Target: the lipoyl-binding domain-containing protein of Falseniella ignava, or possibly one domain of it.

Target sequence: MLDNLWIEEKNNILRIGVNEVFQEEAGDIAYVSIADLGEIKEDDTLFNVEAAKAAIEVPSPFSGRVVARNDQAELKPSMLNSIEKEDNWVVEIQRS

Starting minibinder sequence: SNANLRFFSEEDVERFLRFVRGRPIGKKLAREPAEQLKRRLREGTVDADDIAESIEEALKVYGIDARPPPGADARDFIEDFIALSEYVLRELQ

Modelled complex:
């Protein structure tokens, strides 16, 4: 389940993005919808993607609070096809 | 059956519909772009030209080369895309 995401912890906040496995499964990404700021429960939709090769819905791996979201990626979904973590991150979550 | 679109040909509409119909969750995928765009327009936090460029980029994934001609109102293009998305949603029901 988490083999298509990268996770980095920083000051009790987990930054989550997409890795090469996700990108290969998806192909060119046309649409991204990311969870709103605030409370999120395990298995709530964290984000979903529509792309050339697949449509992918990613559930949250845990409960917590979404404290940042990559708004630029919702405007420009191709950022999630980038190899740079500064582009292909999706959310930051503070765990409960 | 036609959405009466200003910026999208009948071929563009058919291509978009075929692409979305071939997905396991096609109805959700048709609905979510329209809802996201309506939210962005309502919030007013993003320039309409930037939204239109984002739509153009996404349309290329579907193999559709549609863009507003120079001088066209970006909001008209965005409204057309929303109408296209809503038409596709009705066709998937």
């Amino acid at each position: 389940m988490l083999d298509n995401l990268w996770i980095e912890e920083k000051n009790n906040i987990l930054r989550i993005g997409v890795n090469e496995v996700f990108q290969e499964e998806a192909g060119d990404i046309a649409y991204v919808s990311i969870a709103d700021l605030g409370e999120i429960k395990e298995d709530d939709t964290l984000f979903n993607v529509e792309a050339a090769k697949a449509a992918i819905e990613v559930p949250s791996p845990f409960s917590g609070r979404v404290v940042a979201r990559n708004d630029q990626a919702e405007l420009k979904p191709s950022m999630l096809n980038s190899i740079e973590k500064e582009d292909n991150w999706v959310v930051e979550i503070q765990r409960s | 059956s036609n959405a009466n679109l200003r910026f999208f040909s009948e071929e563009d509409v058919e291509r978009f519909l075929r692409f979305v119909r071939g997905r396991p969750i096609g109805k959700k995928l048709a609905r979510e772009p329209a809802e996201q765009l309506k939210r962005r327009l309502r919030e007013g936090t993003v320039d309409a030209d930037d939204i239109a460029e984002s739509i153009e980029e996404a349309l290329k994934v579907y193999g559709i080369d549609a863009r507003p001609p120079p001088g066209a109102d970006a909001r008209d293009f965005i409204e057309d895309f929303i109408a296209l998305s809503e038409y596709v949603l009705r066709e998937l029901q």

All structures here are computer models, so every effect on binding is predicted rather than measured.

## Candidate 1

Q: What does E57M, in the binder's third helix, do to the starting design?

A: It ranks worse, and the starting design remains the current lead. The binder's Glu57 hydrogen-bonds to target Ser78, a polar role that methionine fills poorly. The variant cannot be placed reliably on the target, so that explanation is tentative.

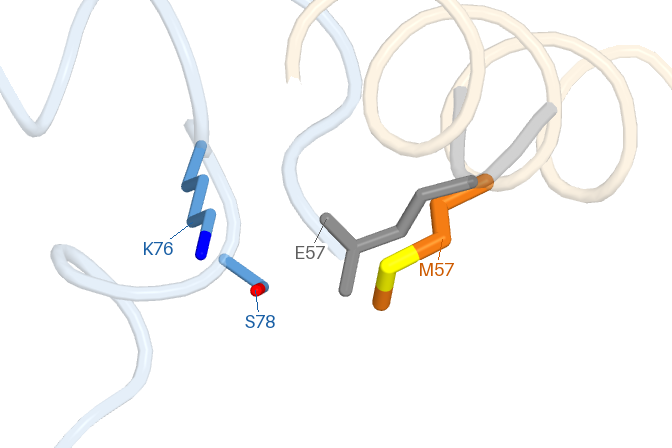
E57M near target Lys76 and Ser78, with the old side chain gray, the new one orange and target residues blue. These views use one predicted model apiece and draw its polar contacts as dashes; the text counts only contacts that most of the models share.

## Candidate 2

Q: How does Y62N, farther along that helix, fare?

A: It is a poorer predicted binder and is dropped. Binder Tyr62 rests against target Ala30 and Glu50 and hydrogen-bonds to the latter. Asparagine's binding arrangement is uncertain, but it probably lacks the reach and broad surface of the ring.

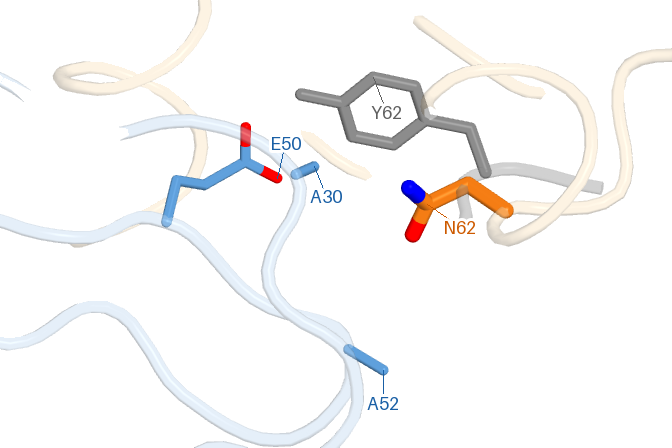
Y62N, overlaid on the earlier pose, with target Ala30, Glu50 and Ala52.

## Candidate 3

Q: What follows from R40W in the binder's second helix?

A: It is predicted to strengthen binding and becomes the current lead. Arg40 touches target Glu74 and Leu75, with a salt bridge and a backbone hydrogen bond to Glu74. Tryptophan keeps only the packing. Binder Gln36, Arg39 and Glu57 also lose their polar links to target Val32, Glu74 and Ser78, respectively. Covering Leu75 with a large ring appears to be worth more than these bonds.

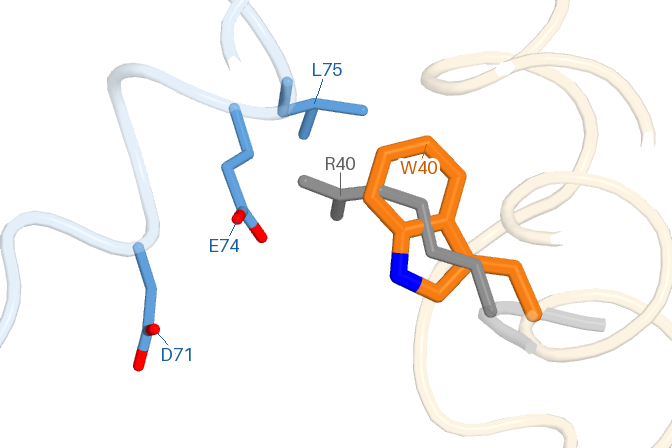
R40W beside target Asp71, Glu74 and Leu75.

## Candidate 4

Q: How do K28R in the second helix and V61Y in the third perform together?

A: The pair ranks far worse and is discarded. In the current lead, Lys28 forms a salt bridge with target Glu57, and Val61 nestles against target Asp28, Ala30 and Ala52. No dependable pose emerges for the variant. Arginine preserves the charge, making tyrosine's bulk the likelier problem, though the changes are not separated.

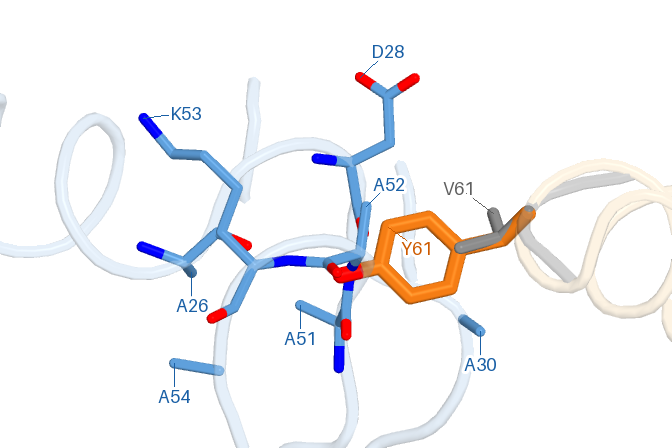
V61Y, overlaid on the earlier pose, among target Asp28, Ala30, Ala51 and Ala52.

## Candidate 5

Q: What about I25L with W40K, both in the second helix?

A: This candidate is a poorer predicted binder, so the current lead stays. Leu25 meets target Ala55 just as isoleucine does. Lys40, however, only grazes target Glu74 and Leu75, where tryptophan lies against both. The lost cover is a plausible cause, although both changes may contribute.

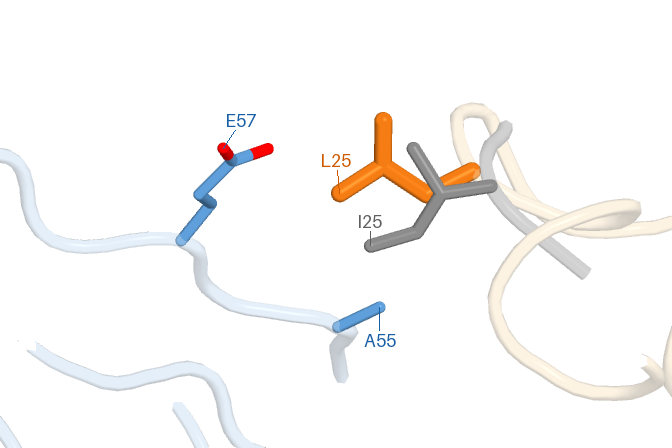
I25L beside target Ala55 and Glu57.

## Candidate 6

Q: What is the effect of V61L alone?

A: It ranks far worse and is not kept. Valine's fit against target Asp28, Ala30 and Ala52 gives way to an unreliable pose. Leucine is also hydrophobic but reaches farther, which suggests that space here is tight.

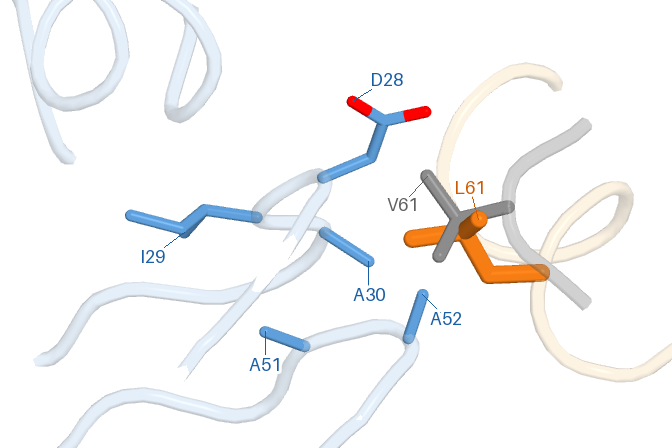
V61L among target Asp28, Ile29, Ala30, Ala51 and Ala52.

## Candidate 7

Q: Where does E32F, in the second helix, rank?

A: It ranks about level with the current lead, which stays. Glu32 leans on target Tyr31. Phenylalanine does too, while also reaching target Asn48 and hydrogen-bonding to Tyr31 through the backbone. The added contacts bring no clear predicted benefit.

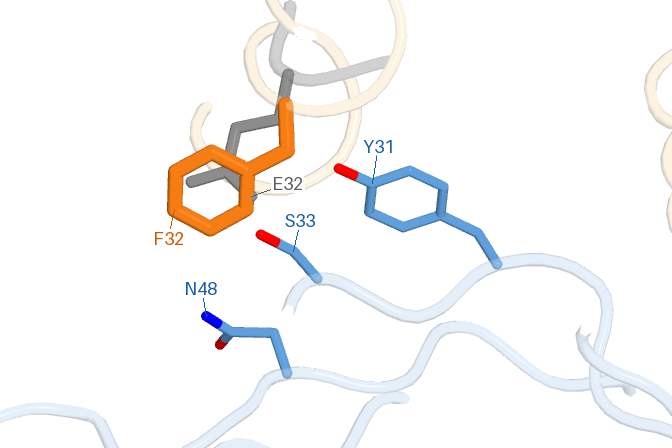
E32F with target Tyr31, Ser33 and Asn48.

## Candidate 8

Q: What happens with I51S in the third helix?

A: It is predicted to weaken binding sharply and is dropped. Binder Ile51 only brushes target Leu75, and the serine variant has no trustworthy pose. So slight a contact does not explain the loss. Isoleucine may instead support the binder's own core, which a small polar residue would do poorly.

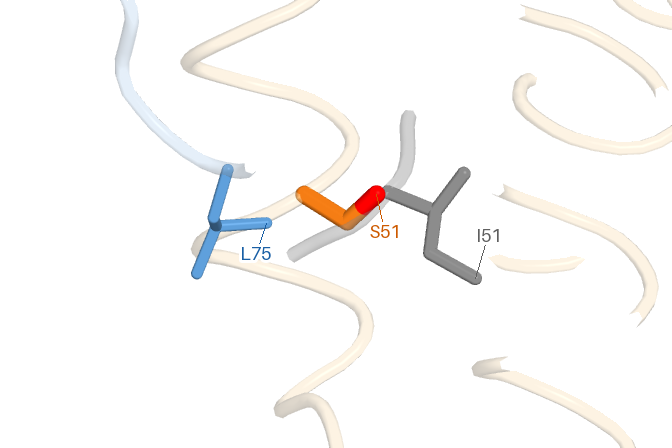
I51S near target Leu75.

## Candidate 9

Q: How does R23M, in the loop between the first two helices, compare?

A: Predicted binding is about the same, and the change is not adopted. Arg23 touches target Glu50 and Ala55, forms a salt bridge with Glu50 and hydrogen-bonds to the backbone of Ala51 and Ala52. Methionine simply lies against target Ala54. The polar network may yield little net gain, perhaps because water can satisfy the same groups.

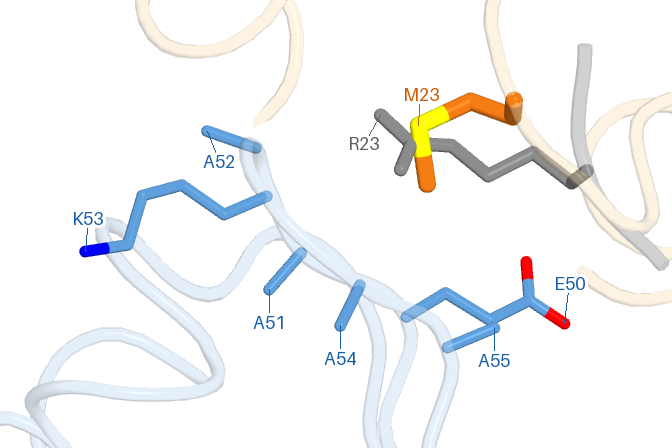
R23M beside the target stretch from Glu50 to Ala55.

## Candidate 10

Q: And R23P at the same position?

A: It too ranks about even, leaving the current lead in place. Proline gives up arginine's salt bridge and hydrogen bonds and makes no lasting contact with the target. Methionine's result therefore need not reflect compensating packing: this side chain seems dispensable.

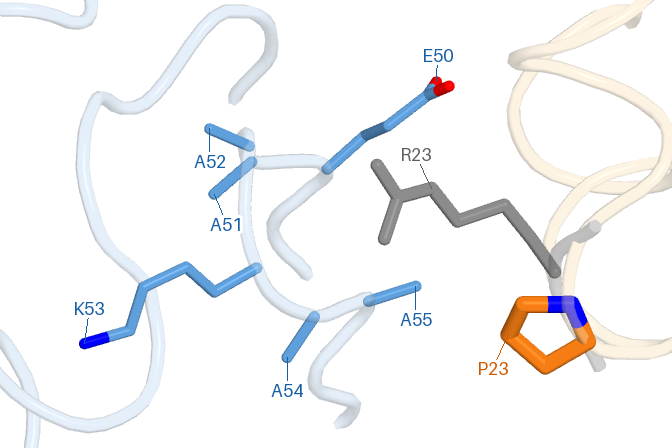
R23P beside target residues Glu50 through Ala55.

## Candidate 11

Q: What comes of combining E32I with D50R in the third helix?

A: The combination ranks worse and is set aside. Ile32 loses glutamate's contact with target Tyr31, while Arg50 settles against target Leu75, which aspartate hardly reaches. Binder Phe19 also leaves target Glu50, and Arg23 loses its bonds to the target backbone at Ala51 and Ala52. The binder may have shifted, but neither change can be singled out.

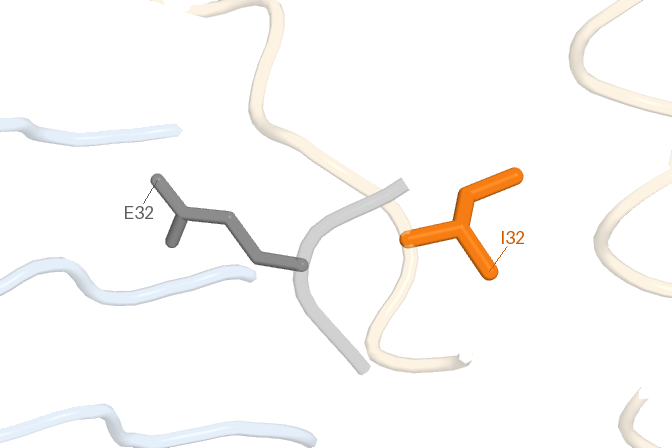
E32I, with the old binder overlaid on the new pose and no target residue close enough to draw.

## Candidate 12

Q: How does I25L fare alongside its neighbor G26S?

A: This is a better predicted binder, and both changes enter the current lead. Leu25 keeps isoleucine's contact with target Ala55, and neither glycine nor serine at 26 touches the target consistently. The contacts do not explain the gain. Replacing flexible glycine might steady the second helix, but neither change is tested alone.

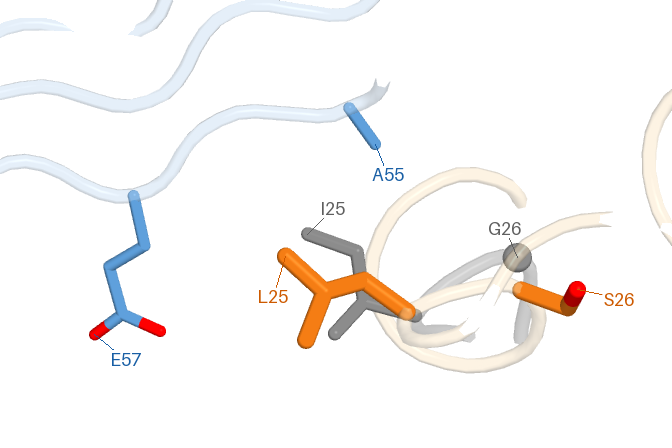
I25L and G26S, with target Ala55 and Glu57.

## Candidate 13

Q: What does A58L do in the third helix?

A: It ranks far worse, so alanine stays. Both side chains touch target Ala30, but with leucine, binder Tyr62 loses Ala30 and binder Phe19 loses target Glu50. The larger residue probably props apart surfaces that alanine lets close.

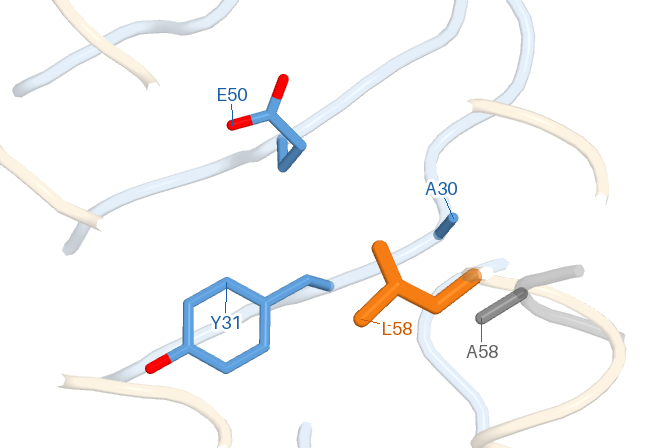
A58L against target Ala30, Tyr31 and Glu50.

## Candidate 14

Q: What if W40R restores the original residue?

A: The reversal is predicted to weaken binding, and tryptophan is retained. Arginine regains its salt bridge with target Glu74 and still touches Leu75, whereas tryptophan lies across both. In line with candidates 3 and 5, this patch seems to prefer a broad ring to a flexible positive side chain.

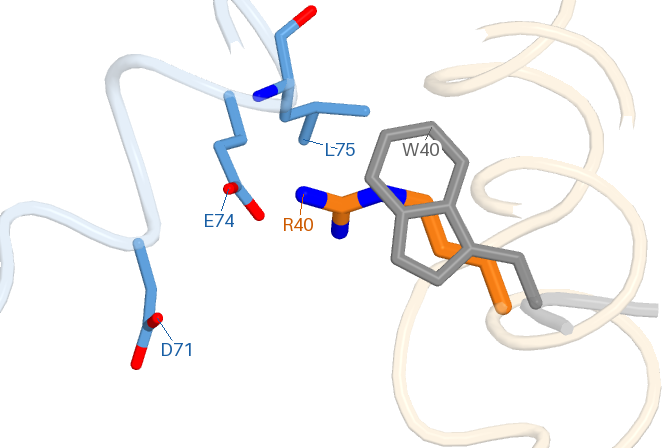
W40R beside target Asp71, Glu74 and Leu75.

## Candidate 15

Q: What is the result of P33H in the second helix?

A: It ranks far better and takes over as the current lead. Histidine, like proline, sits against target Tyr31. Elsewhere, binder Leu25 gains contact with target Glu57, and Val61 with target Ala51. Polar links disappear between binder Arg23 and target Ala52, Lys28 and target Glu57, and Glu32 and target Tyr31. Removing proline may relax the helix, and histidine's ring may suit the tyrosine; both are inferences.

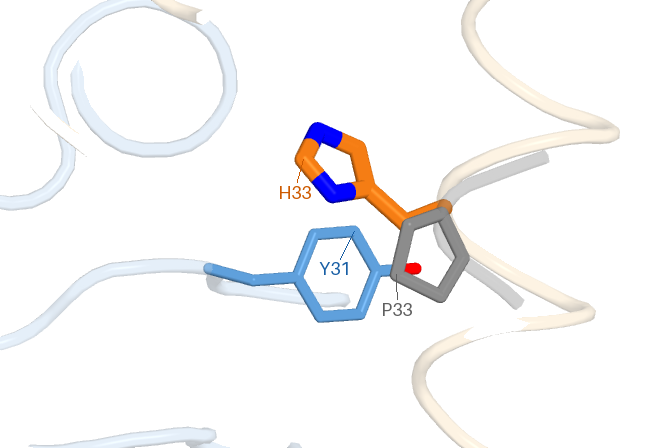
P33H against target Tyr31.

## Candidate 16

Q: How does H33R perform with S54Q in the third helix?

A: Together they make a poorer predicted binder and are not carried forward. Arg33 still meets target Tyr31, though binder Glu32 no longer does. Gln54 keeps serine's contact with target Leu75, but its hydrogen bond moves from the backbone of Leu75 to that of Glu74. Binder Arg23 regains its bond to target Ala52. Either losing the ring or lengthening residue 54 could be responsible.

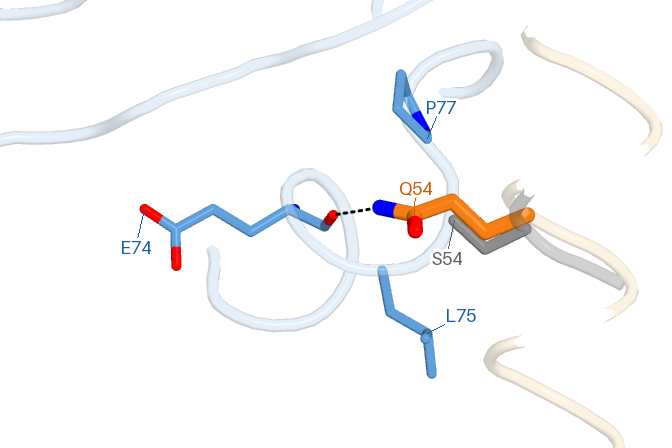
S54Q with target Glu74, Leu75 and Pro77.

## Candidate 17

Q: What about V46Y, in the loop between the second and third helices?

A: The ranking hardly moves, and valine stays. Both residues touch target Leu75, and the salt bridge from binder Lys28 to target Glu57 returns. This loop apparently has room for a ring but gains little from it.

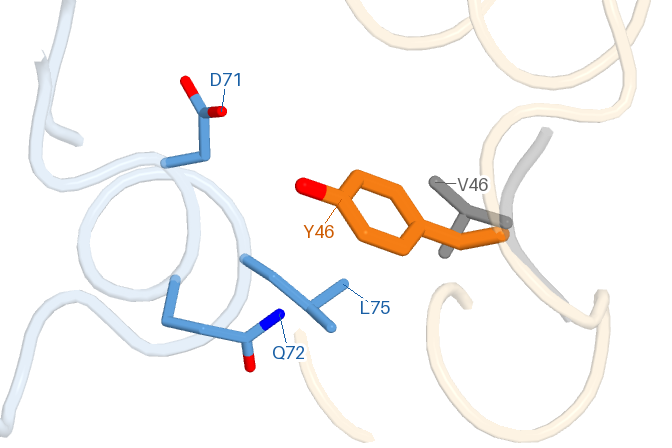
V46Y near target Asp71, Gln72 and Leu75.

## Candidate 18

Q: How does E32G compare with the current lead?

A: Predicted binding is essentially unchanged, and glutamate is kept. Glycine trades packing against target Tyr31 for a backbone hydrogen bond to it, and binder His33 adds one too. Binder Arg23 and Lys28 recover their links to target Ala52 and Glu57. With phenylalanine also neutral, the side chain at 32 seems to matter little.

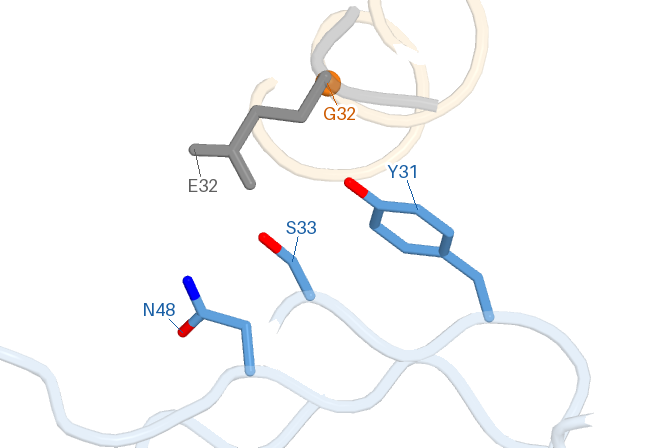
E32G with target Tyr31, Ser33 and Asn48.

## Candidate 19

Q: What does V61L do now that the current lead carries Leu25, Ser26 and His33?

A: It ranks worse and is dropped. Leucine keeps target Ala30, Ala51 and Ala52 but exchanges Asp28 for Glu50. Meanwhile binder Leu25, Glu32 and Tyr62 lose contact with target Glu57, Tyr31 and Ala30, respectively. As in candidates 4 and 6, extra bulk here appears to disturb the fit.

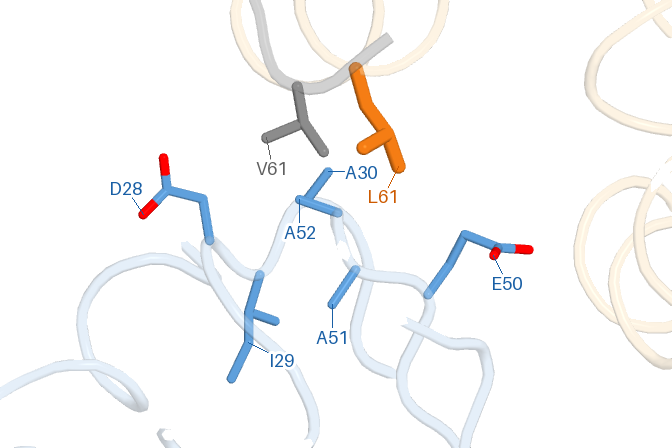
V61L among target Asp28, Ala30, Glu50, Ala51 and Ala52.

## What this target wants

The best design is candidate 15, which carries I25L, G26S, P33H and R40W. It ranks far better than the start, and its interface is modeled with confidence.

Final sequence: SNANLRFFSEEDVERFLRFVRGRPLSKKLAREHAEQLKRWLREGTVDADDIAESIEEALKVYGIDARPPPGADARDFIEDFIALSEYVLRELQ

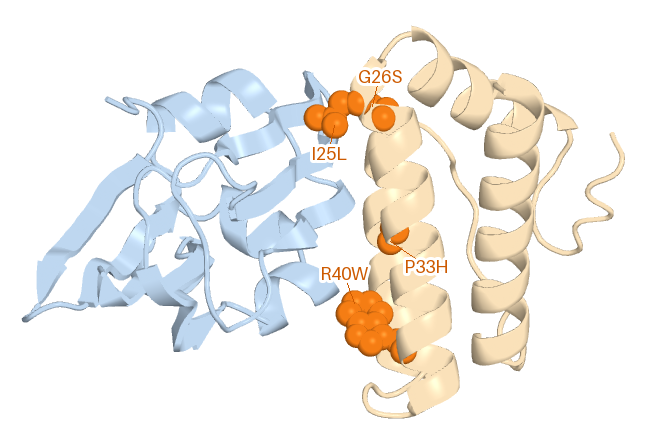
The final complex, with the target pale blue, the binder pale orange and side chains that differ from the start as orange spheres.

The predictions favor close packing over added salt bridges. At target Leu75, they favor a broad aromatic side chain at binder position 40, accompanied by Val46 and by Ser54, which hydrogen-bonds to the target backbone. At target Tyr31, histidine at 33 is strongly preferred to proline.

Around target Ala30, the models favor small hydrophobic residues, Ala58 and Val61, with aromatic Tyr62 alongside. Binder Leu25 lies along target Ala55 to Glu57, and in the final model Ser26 hydrogen-bonds to target Glu50, though these changes earn credit only as a pair. Binder Phe19 and Leu29 also touch Glu50 but are never varied.

Binder positions 23, 32 and 46 tolerate the single changes tried without improving. The predictions argue against enlarging 58 or 61, putting a positive side chain at 40, or replacing Ile51 or Tyr62 with a small polar residue. They also favor the binder's Glu57 over methionine, although its original hydrogen bond is absent from the final design.